The starting design is a 122-residue nanobody that lies against a helical surface of the bacterial flagellar protein FlgN. Every structure and binding effect described here is computed, and none has been measured.

The target sequence: MQSNIIEKLYASFADLETAIESAKRTLAQKENVPAEIVERLKSYDGILAKQRGLAASLCEFINQGNWDEVSRHVGLINGLSAMIRDDARAILAALTDDTRVTEEEDINFC

The starting nanobody: QVQLVESGGGLVQAGGSLRLSCAASGRTSRIFYMGWFRQAPGKERDIVAAIEIYSGGTYYADSVKGRFTISRDNAKNTVYLQMNSLKPEDTAVYYCNANAIDLETGEIYESWGQGTQVTVSS

Co-folded model of the target and the binder:
Amino acid sequence: MQSNIIEKLYASFADLETAIESAKRTLAQKENVPAEIVERLKSYDGILAKQRGLAASLCEFINQGNWDEVSRHVGLINGLSAMIRDDARAILAALTDDTRVTEEEDINFC
Amino acid sequence: QVQLVESGGGLVQAGGSLRLSCAASGRTSRIFYMGWFRQAPGKERDIVAAIEIYSGGTYYADSVKGRFTISRDNAKNTVYLQMNSLKPEDTAVYYCNANAIDLETGEIYESWGQGTQVTVSS
Repeated sequence: MQSNIIEKLYASFADLETAIESAKRTLAQKENVPAEIVERLKSYDGILAKQRGLAASLCEFINQGNWDEVSRHVGLINGLSAMIRDDARAILAALTDDTRVTEEEDINFC
Repeated sequence: QVQLVESGGGLVQAGGSLRLSCAASGRTSRIFYMGWFRQAPGKERDIVAAIEIYSGGTYYADSVKGRFTISRDNAKNTVYLQMNSLKPEDTAVYYCNANAIDLETGEIYESWGQGTQVTVSS
């Protein structure tokens, strides 16, 4: 049983959710935030909800032994997480006017 | 909605190679996961290979590991499946699949290509 993997996925969601809420609080303290950035942060709540739905389905597929669907759902969840991290990196770059070469993919949410 | 166009299918001798291509087009959507599925007559559509667009992470079904390679050309919004050491068992219709988010609605949706026939003869 891959309960450790599922626990790691939920921990990853909690970390991402915490980082997004922290970014929302930071932007709430700023003036002249572009509307596009505000809308993007709002959209992340919907994406997180869909990720949690995919993760809930994992328990069902694991109980059924449907390992192809387990692998597919893990891939979907990871793909969404990577997309959010890439988008957040772009937002941070826009807020700082920093155009550093971005070989880094990690985003400091905290 | 994202449109997917497959190409590269055909007839090939066992042991041969083919390269499938899937070009994605469409506006206001962001693709985060793409892959290839196949369906042989009388069977369910099974995953073959997939790639996470933003991380580069890949997945392969056990039956194709070491023989098939999935890759993406980010500049062309195109995903490839290099199929080597083909076997008659690989005969199927191959479908390109993408999962994307609609940037206007925030909805996550799945899109499929029309399918391309791959036939491996002995």

Residues are numbered sequentially along each chain, with no antibody numbering scheme. In the binder's first recognition loop, CDR1, Arg30 forms a salt bridge with target Asp87, while Phe32 and Tyr33 cover a patch that includes target Gly75, Leu76, Gly79, Leu80 and Met83. In CDR2, Glu52 rests on target Asn78 and Gly79, and Tyr54 on target Ala82, Met83 and Asp86. CDR3 brings Asn99, Ile101 and Ile108 to the surface, and its Glu110 pairs with target Arg72. This nanobody is our first working design, and each variant is judged against the working design of the moment.

## Positions 32 and 59

After p.Phe32Lys and p.Tyr59Asn, how well does the nanobody bind? Far less well, according to the prediction, so neither substitution stays.

Binder Phe32 lies on target Leu76, Gly79, Leu80 and Met83, whereas Tyr59 only grazes target Ser71. The variant cannot be placed reliably, so its new contacts are unknown. Putting a charge on a hydrophobic patch is a plausible cause, although the two substitutions are not separated here.

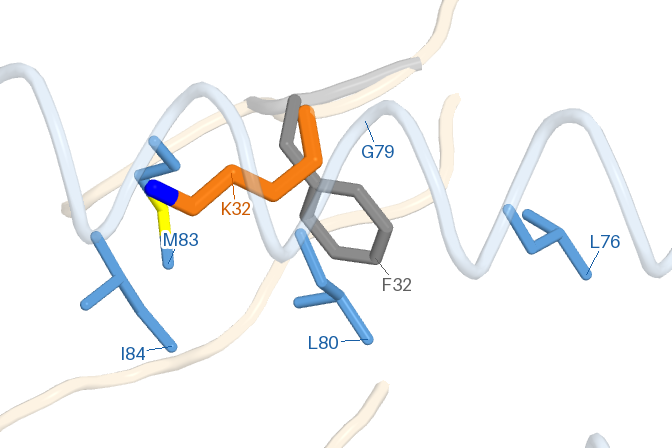
Binder p.Phe32Lys is overlaid on the earlier pose, with the old side chain gray, the new one orange, and target Leu76, Gly79, Leu80 and Met83 blue. These views use one predicted model apiece and draw its polar contacts as dashes; the discussion ignores those that don't recur across predictions.

## Position 99

Does p.Asn99Arg make the binder stick better? No, predicted binding is much worse, and the working design stands.

Binder Asn99 is small and neutral and sits against target Leu76. With arginine there, no trustworthy arrangement emerges. A long, positive side chain may be hard to fit so near target Arg72.

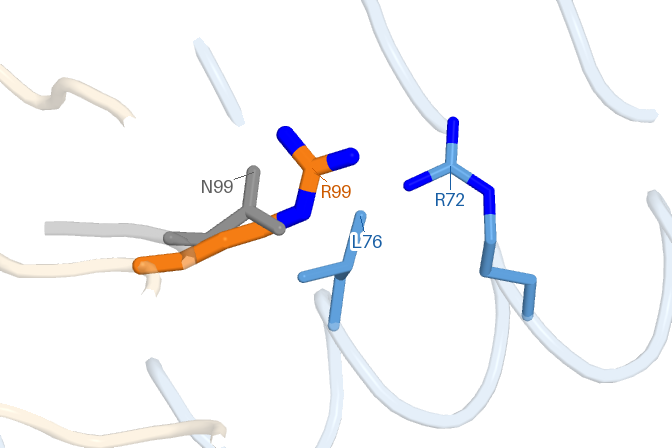
Binder p.Asn99Arg appears with target Arg72 and Leu76.

## Positions 30 and 32

Take p.Arg30Val with p.Phe32His: keep or toss? Toss, since modelled binding falls steeply.

Valine cannot reproduce the salt bridge from binder Arg30 to target Asp87, and histidine offers a smaller, more polar ring to the leucines and methionine beneath binder Phe32. Either could matter, and the variant's placement is too uncertain to tell us which.

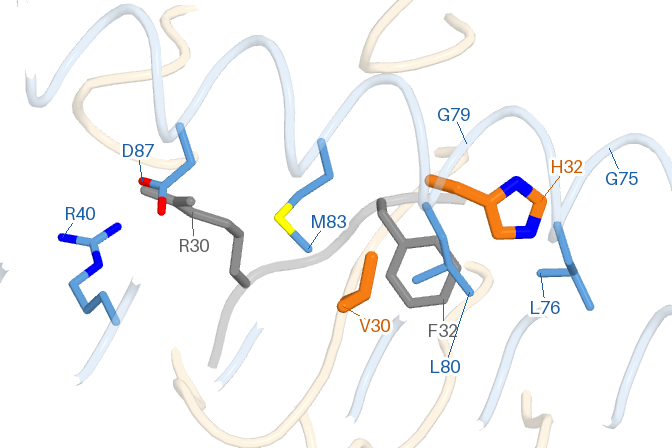
Binder p.Arg30Val and p.Phe32His are shown with target Arg40, Leu76, Leu80, Met83 and Asp87.

## Positions 32 and 54

With p.Phe32Met and p.Tyr54Lys, is binding increased, decreased or unchanged? The prediction is a decrease, and both are left behind.

The binder gives up two aromatic rings, one over the target's Leu76 patch and the other over target Ala82, Met83 and Asp86. Flexible chains may cover these surfaces less well, even though methionine is hydrophobic and lysine could in principle pair with aspartate. No dependable pose is available to check this.

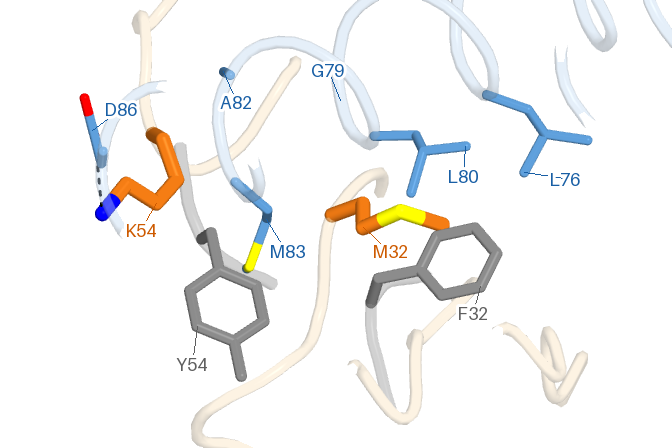
Binder p.Phe32Met and p.Tyr54Lys are drawn with target Leu76, Leu80, Ala82, Met83 and Asp86.

## Position 52

Does p.Glu52His damage binding? It does, severely in the prediction, so glutamate stays.

Binder Glu52 lies against target Asn78 and Gly79, without a salt bridge. Histidine changes both shape and charge, and leaves the binding geometry unresolved. The original contacts alone do not explain so large a loss.

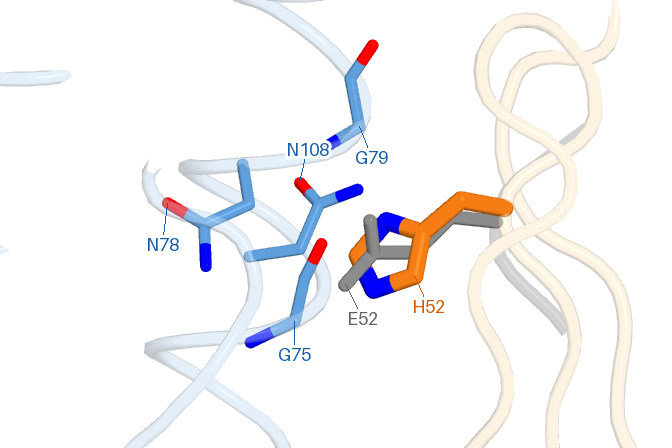
Binder p.Glu52His is seen with target Gly75, Asn78 and Gly79.

## Positions 100 and 104

How well does the nanobody bind after p.Ala100Ser and p.Glu104Pro? It is predicted to bind better, and both substitutions enter the working design.

Neither old residue holds a steady contact. Ser100 has none either, and Pro104 merely brushes target Ser43. Elsewhere, however, binder Tyr33 now meets target Arg72, Ile101 reaches target Leu80 as Ile108 leaves it, and Leu103 meets target Arg40. Proline restricts the backbone, so CDR3 may settle into a more suitable shape, but serine could also contribute.

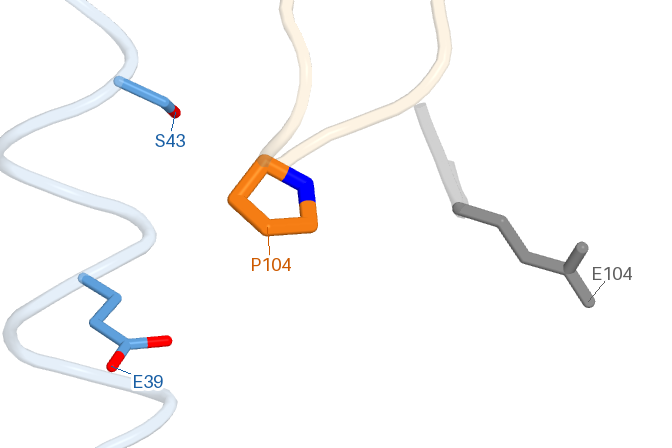
Binder p.Glu104Pro is shown with target Glu39 and Ser43, the old binder overlaid on the new pose.

## Position 99 in the altered loop

With that loop changed, does p.Asn99Arg help the binder stick? No, computed binding is again far worse, and Asn99 remains.

The asparagine still touches target Leu76, and the arginine variant again has no convincing placement. The same result in two backgrounds suggests that arginine's size or charge is ill suited to this spot.

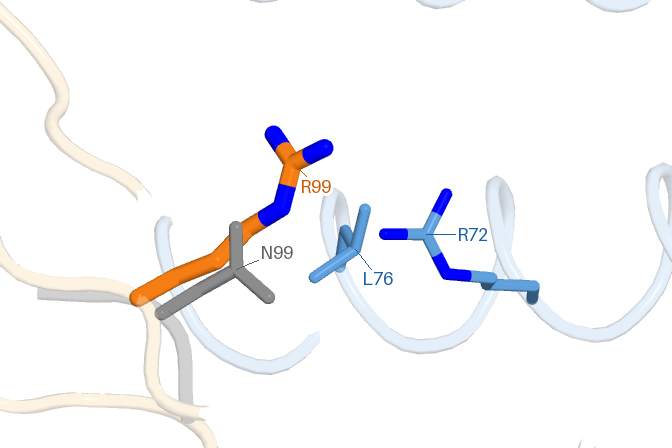
Binder p.Asn99Arg is drawn beside target Arg72 and Leu76.

## Position 33

Would you keep or toss p.Tyr33Asn? Toss it, because predicted binding worsens.

Binder Tyr33 spans target Arg72, Gly75 and Leu76. Asparagine keeps the Leu76 contact and makes a hydrogen bond to the Gly75 backbone, but no longer reaches Arg72. Binder Leu103 also loses target Arg40. The new hydrogen bond apparently does not repay the loss of the broad ring.

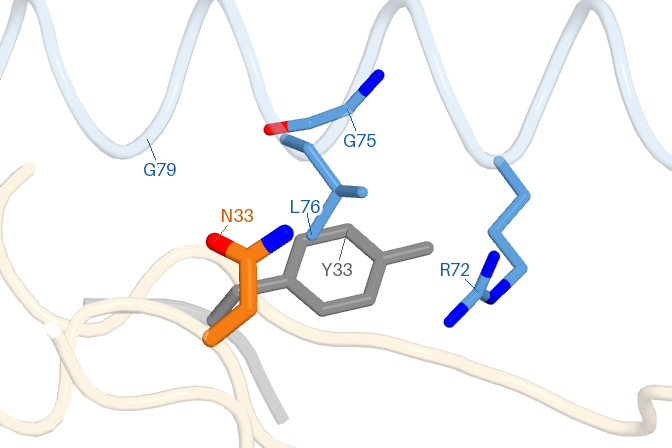
Binder p.Tyr33Asn appears with target Arg72, Gly75, Leu76 and Gly79.

## Positions 33 and 54

Do p.Tyr33Arg and p.Tyr54Phe raise binding, lower it or leave it alone? They lower it in the model, and neither is kept.

Binder Phe54 touches the same residues as the tyrosine did. Arg33 retains target Gly75 and Leu76 but loses target Arg72, whose salt bridge to binder Glu110 also disappears. So do the contacts of binder Ile47 with target Asp68 and binder Leu103 with target Arg40. Repulsion between the new arginine and target Arg72 is a reasonable guess, though position 54 may share the blame.

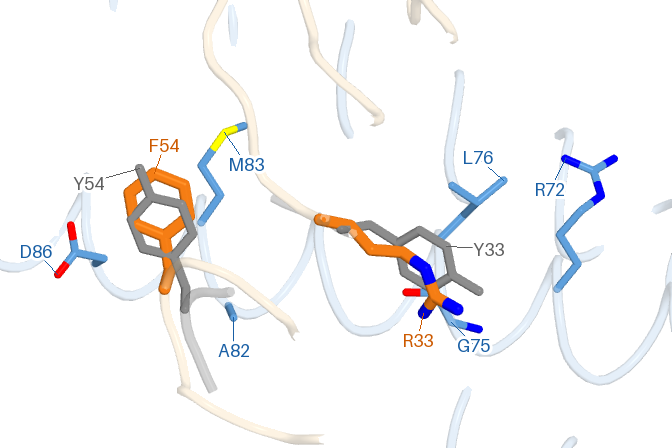
Binder p.Tyr33Arg and p.Tyr54Phe are shown with target Arg72, Gly75, Leu76, Ala82, Met83 and Asp86.

## Position 103

Does p.Leu103Phe harm binding? It does not: predicted binding holds about level, and the working design keeps leucine.

Both binder side chains touch target Tyr44 and Ile47, and phenylalanine exchanges target Arg40 for Met83. This looks like an even trade between two hydrophobic residues.

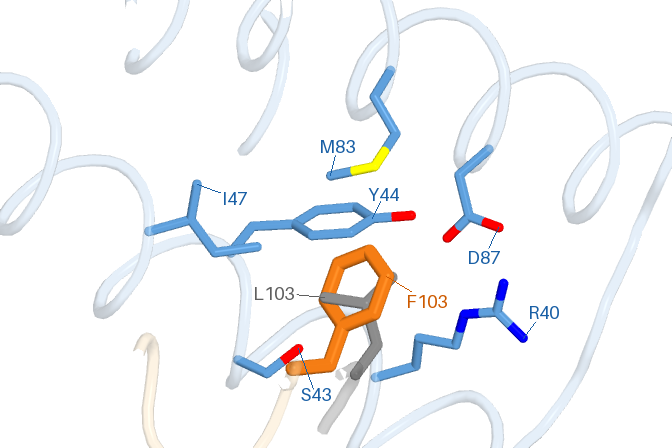
Binder p.Leu103Phe is seen among target Arg40, Tyr44, Ile47 and Met83.

## Positions 32 and 52

After p.Phe32Leu and p.Glu52Thr, how does the binder fare? It is expected to bind far more weakly, so both are dropped.

Leucine keeps the hydrophobic character of binder Phe32 but lacks its flat ring, and threonine is shorter than Glu52 and uncharged. Both original residues touch target Gly79, so the fit around it may suffer. With no credible pose, we cannot apportion the loss.

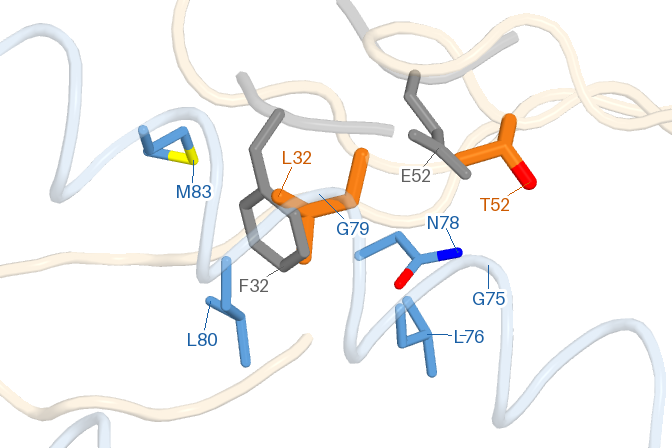
Binder p.Phe32Leu and p.Glu52Thr are drawn with target Leu76, Asn78, Gly79, Leu80 and Met83.

## Position 106

In your view, does p.Gly106Thr make the binder stick better? Yes, predicted binding improves, and Thr106 joins the working design.

Binder Gly106 has no side chain and only skims target Lys50. Threonine settles against target Ser43, Gly46 and Ile47. The likely benefit is that a compact side chain fills unused space, with the target's glycine allowing a close approach to the helix.

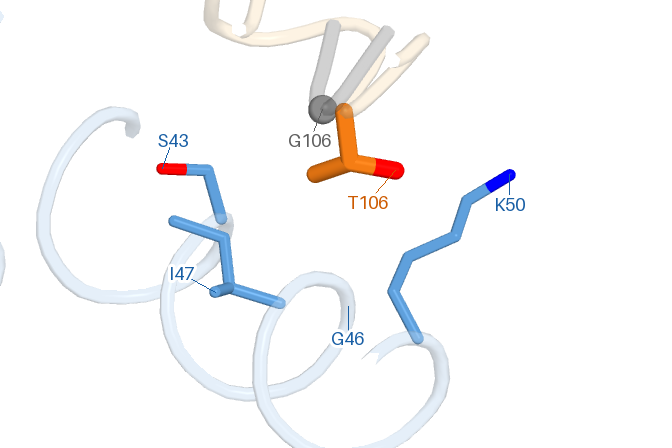
Binder p.Gly106Thr appears with target Ser43, Gly46, Ile47 and Lys50.

## Glutamine at position 33

Should p.Tyr33Gln stay or go? It goes, as modelled binding drops sharply.

Glutamine makes a hydrogen bond to the backbone of target Gly75 but gives up tyrosine's packing against target Arg72 and Leu76. Binder Phe37 picks up Arg72, while binder Arg30 and Ile47 lose their packing with target Met83 and Asp68, respectively. As with asparagine, an amide seems a poor replacement for the ring.

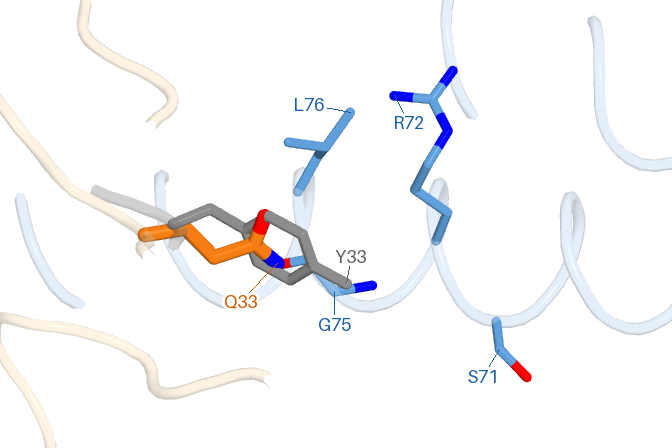
Binder p.Tyr33Gln is shown with target Ser71, Arg72, Gly75 and Leu76.

## Position 108

Is binding stronger, weaker or unchanged with p.Ile108Leu? It is predicted to be about unchanged, so isoleucine stays.

Either binder residue rests against target Lys50. The two are equal in size and differ in branching, a distinction this contact seems to tolerate.

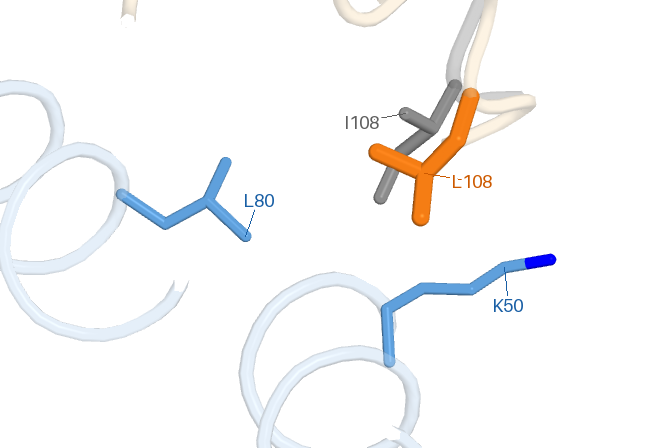
Binder p.Ile108Leu is drawn with target Lys50 and Leu80.

## Positions 32 and 104

Do p.Phe32Ile and p.Pro104Asp hurt binding? They do, with a large predicted loss, and both are discarded.

Binder Ile32 still covers target Leu76, Gly79 and Leu80 but misses Met83. Asp104 loses the contact that proline now makes with target Glu39. Binder Tyr33, Glu52 and Tyr59 also shed contacts, and binder Asp46 comes close to the like-charged target Asp68. New contacts from binder Asn99 and Ile108 apparently cannot compensate. The missing ring, a looser loop or both could be responsible.

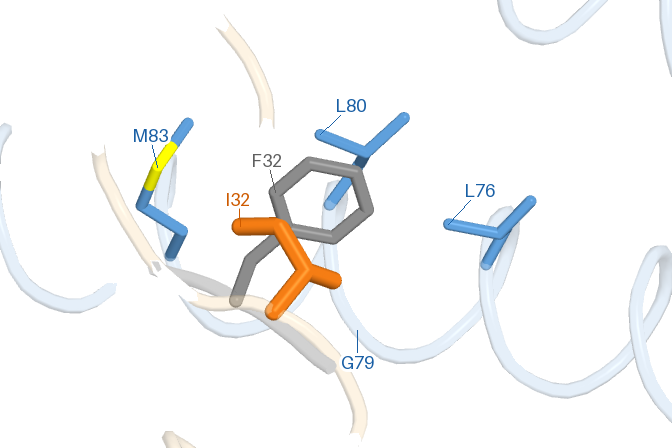
Binder p.Phe32Ile is seen with target Leu76, Gly79, Leu80 and Met83.

## Position 59

How well does the nanobody bind with p.Tyr59Asn alone? About as well as before, the model suggests, and tyrosine remains.

In the working design, binder Tyr59 makes a hydrogen bond to target Asp68 and leans on Ser71. Asparagine bonds to Ser71 instead, perhaps a fair exchange. This tolerance points to p.Phe32Lys as the trouble in the first variant, although the background has since changed.

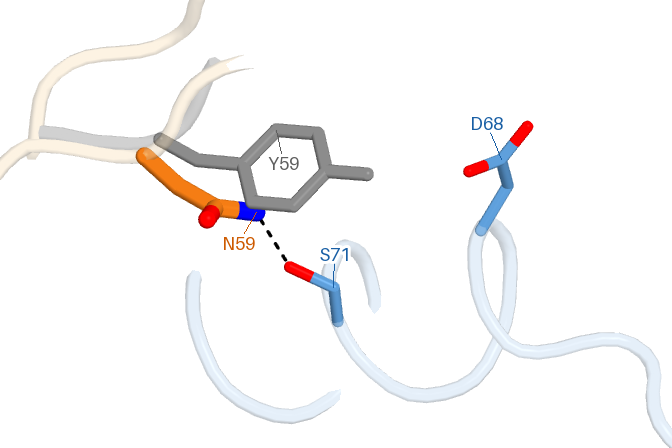
Binder p.Tyr59Asn appears with target Asp68 and Ser71.

## Position 107

Does p.Glu107Tyr give a tighter hold? No, computed binding stays roughly where it was, and the substitution is not adopted.

Binder Glu107 scarcely reaches target Lys50, and tyrosine finds no lasting partner. An aromatic ring presumably adds little unless it has a surface to lie on.

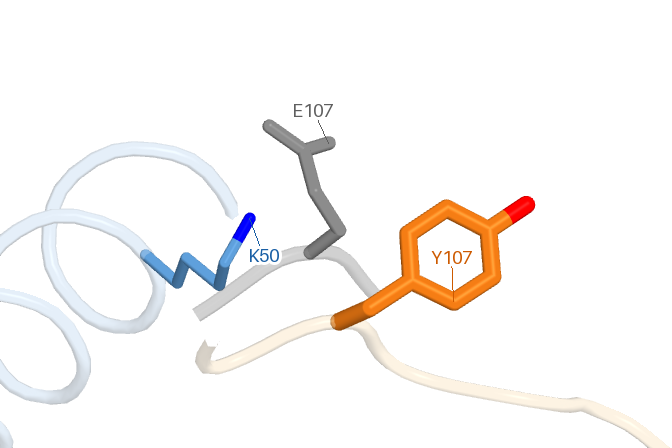
Binder p.Glu107Tyr is shown with target Lys50.

## Positions 30 and 33

Consider p.Arg30Ser with p.Tyr33Phe: keep or toss? Toss, for predicted binding declines.

Binder Ser30 escapes the like charge of target Arg40 but forfeits both the salt bridge to target Asp87 and the contact with Met83. Binder Phe33 keeps target Gly75 and Leu76 and loses Arg72. Meanwhile binder Tyr59 changes partners, and Thr106 leaves target Ser43. The salt bridge and the tyrosine hydroxyl may each matter, but this pair cannot distinguish them.

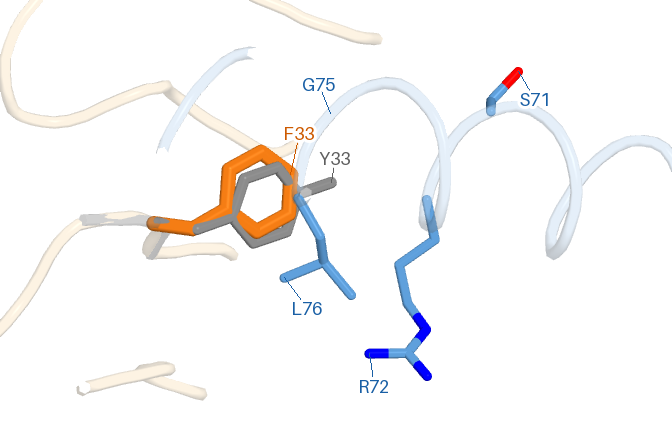
Binder p.Tyr33Phe is drawn with target Ser71, Arg72, Gly75 and Leu76.

## Positions 33 and 109

With p.Tyr33Asn and p.Tyr109Glu, does binding rise, fall or hold? It falls in the prediction, leaving the working design as it is.

Binder position 109 has no persistent contact before or after. Asn33 again bonds to the backbone of target Gly75 in place of the ring's packing. Binder Arg30 loses target Met83, and binder Ile47 and Tyr59 lose their packing and hydrogen bond with target Asp68. Since p.Tyr33Asn alone is unfavorable in an earlier background, it may suffice to explain this result.

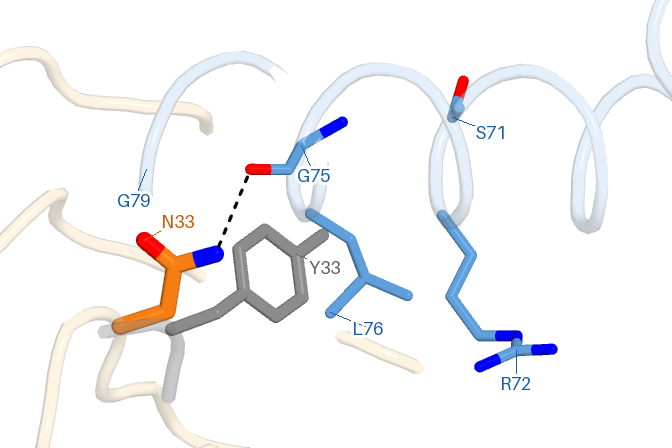
Binder p.Tyr33Asn is seen with target Ser71, Arg72, Gly75, Leu76 and Gly79.

## What FlgN asks of a binder

The best design overall carries p.Ala100Ser, p.Glu104Pro and p.Gly106Thr. It is predicted to bind far better than the start, and its interface is modelled with confidence.

Its sequence: QVQLVESGGGLVQAGGSLRLSCAASGRTSRIFYMGWFRQAPGKERDIVAAIEIYSGGTYYADSVKGRFTISRDNAKNTVYLQMNSLKPEDTAVYYCNANSIDLPTTEIYESWGQGTQVTVSS

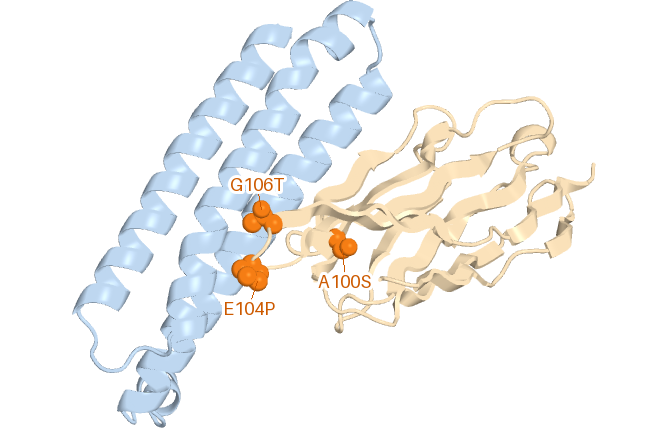
The whole final complex shows the target in pale blue and the binder in pale orange, with side chains that differ from the start as orange spheres.

The predictions favor aromatic cover for the target helix running from Arg72 to Met83, with binder Phe32 over its hydrophobic patch and Tyr33 reaching from target Leu76 to Arg72. Single substitutions support Tyr33, whereas the case for Phe32 rests on paired ones. They also favor retaining binder Glu52 and the small, neutral Asn99 and, less directly, Tyr54 and the salt bridge from Arg30 to target Asp87.

The predicted gains lie in CDR3, from Ser100 and Pro104 together and from a compact threonine at 106 against target Ser43, Gly46 and Ile47. Hydrophobic Ile101 and Leu103 add to that loop's packing. Binder positions 59, 103, 107 and 108 each tolerate the replacement tried, without benefit. What the predictions disfavor is arginine at 99, histidine at 52, and giving up the central aromatic rings for polar or charged side chains, even when the exchange brings a new hydrogen bond.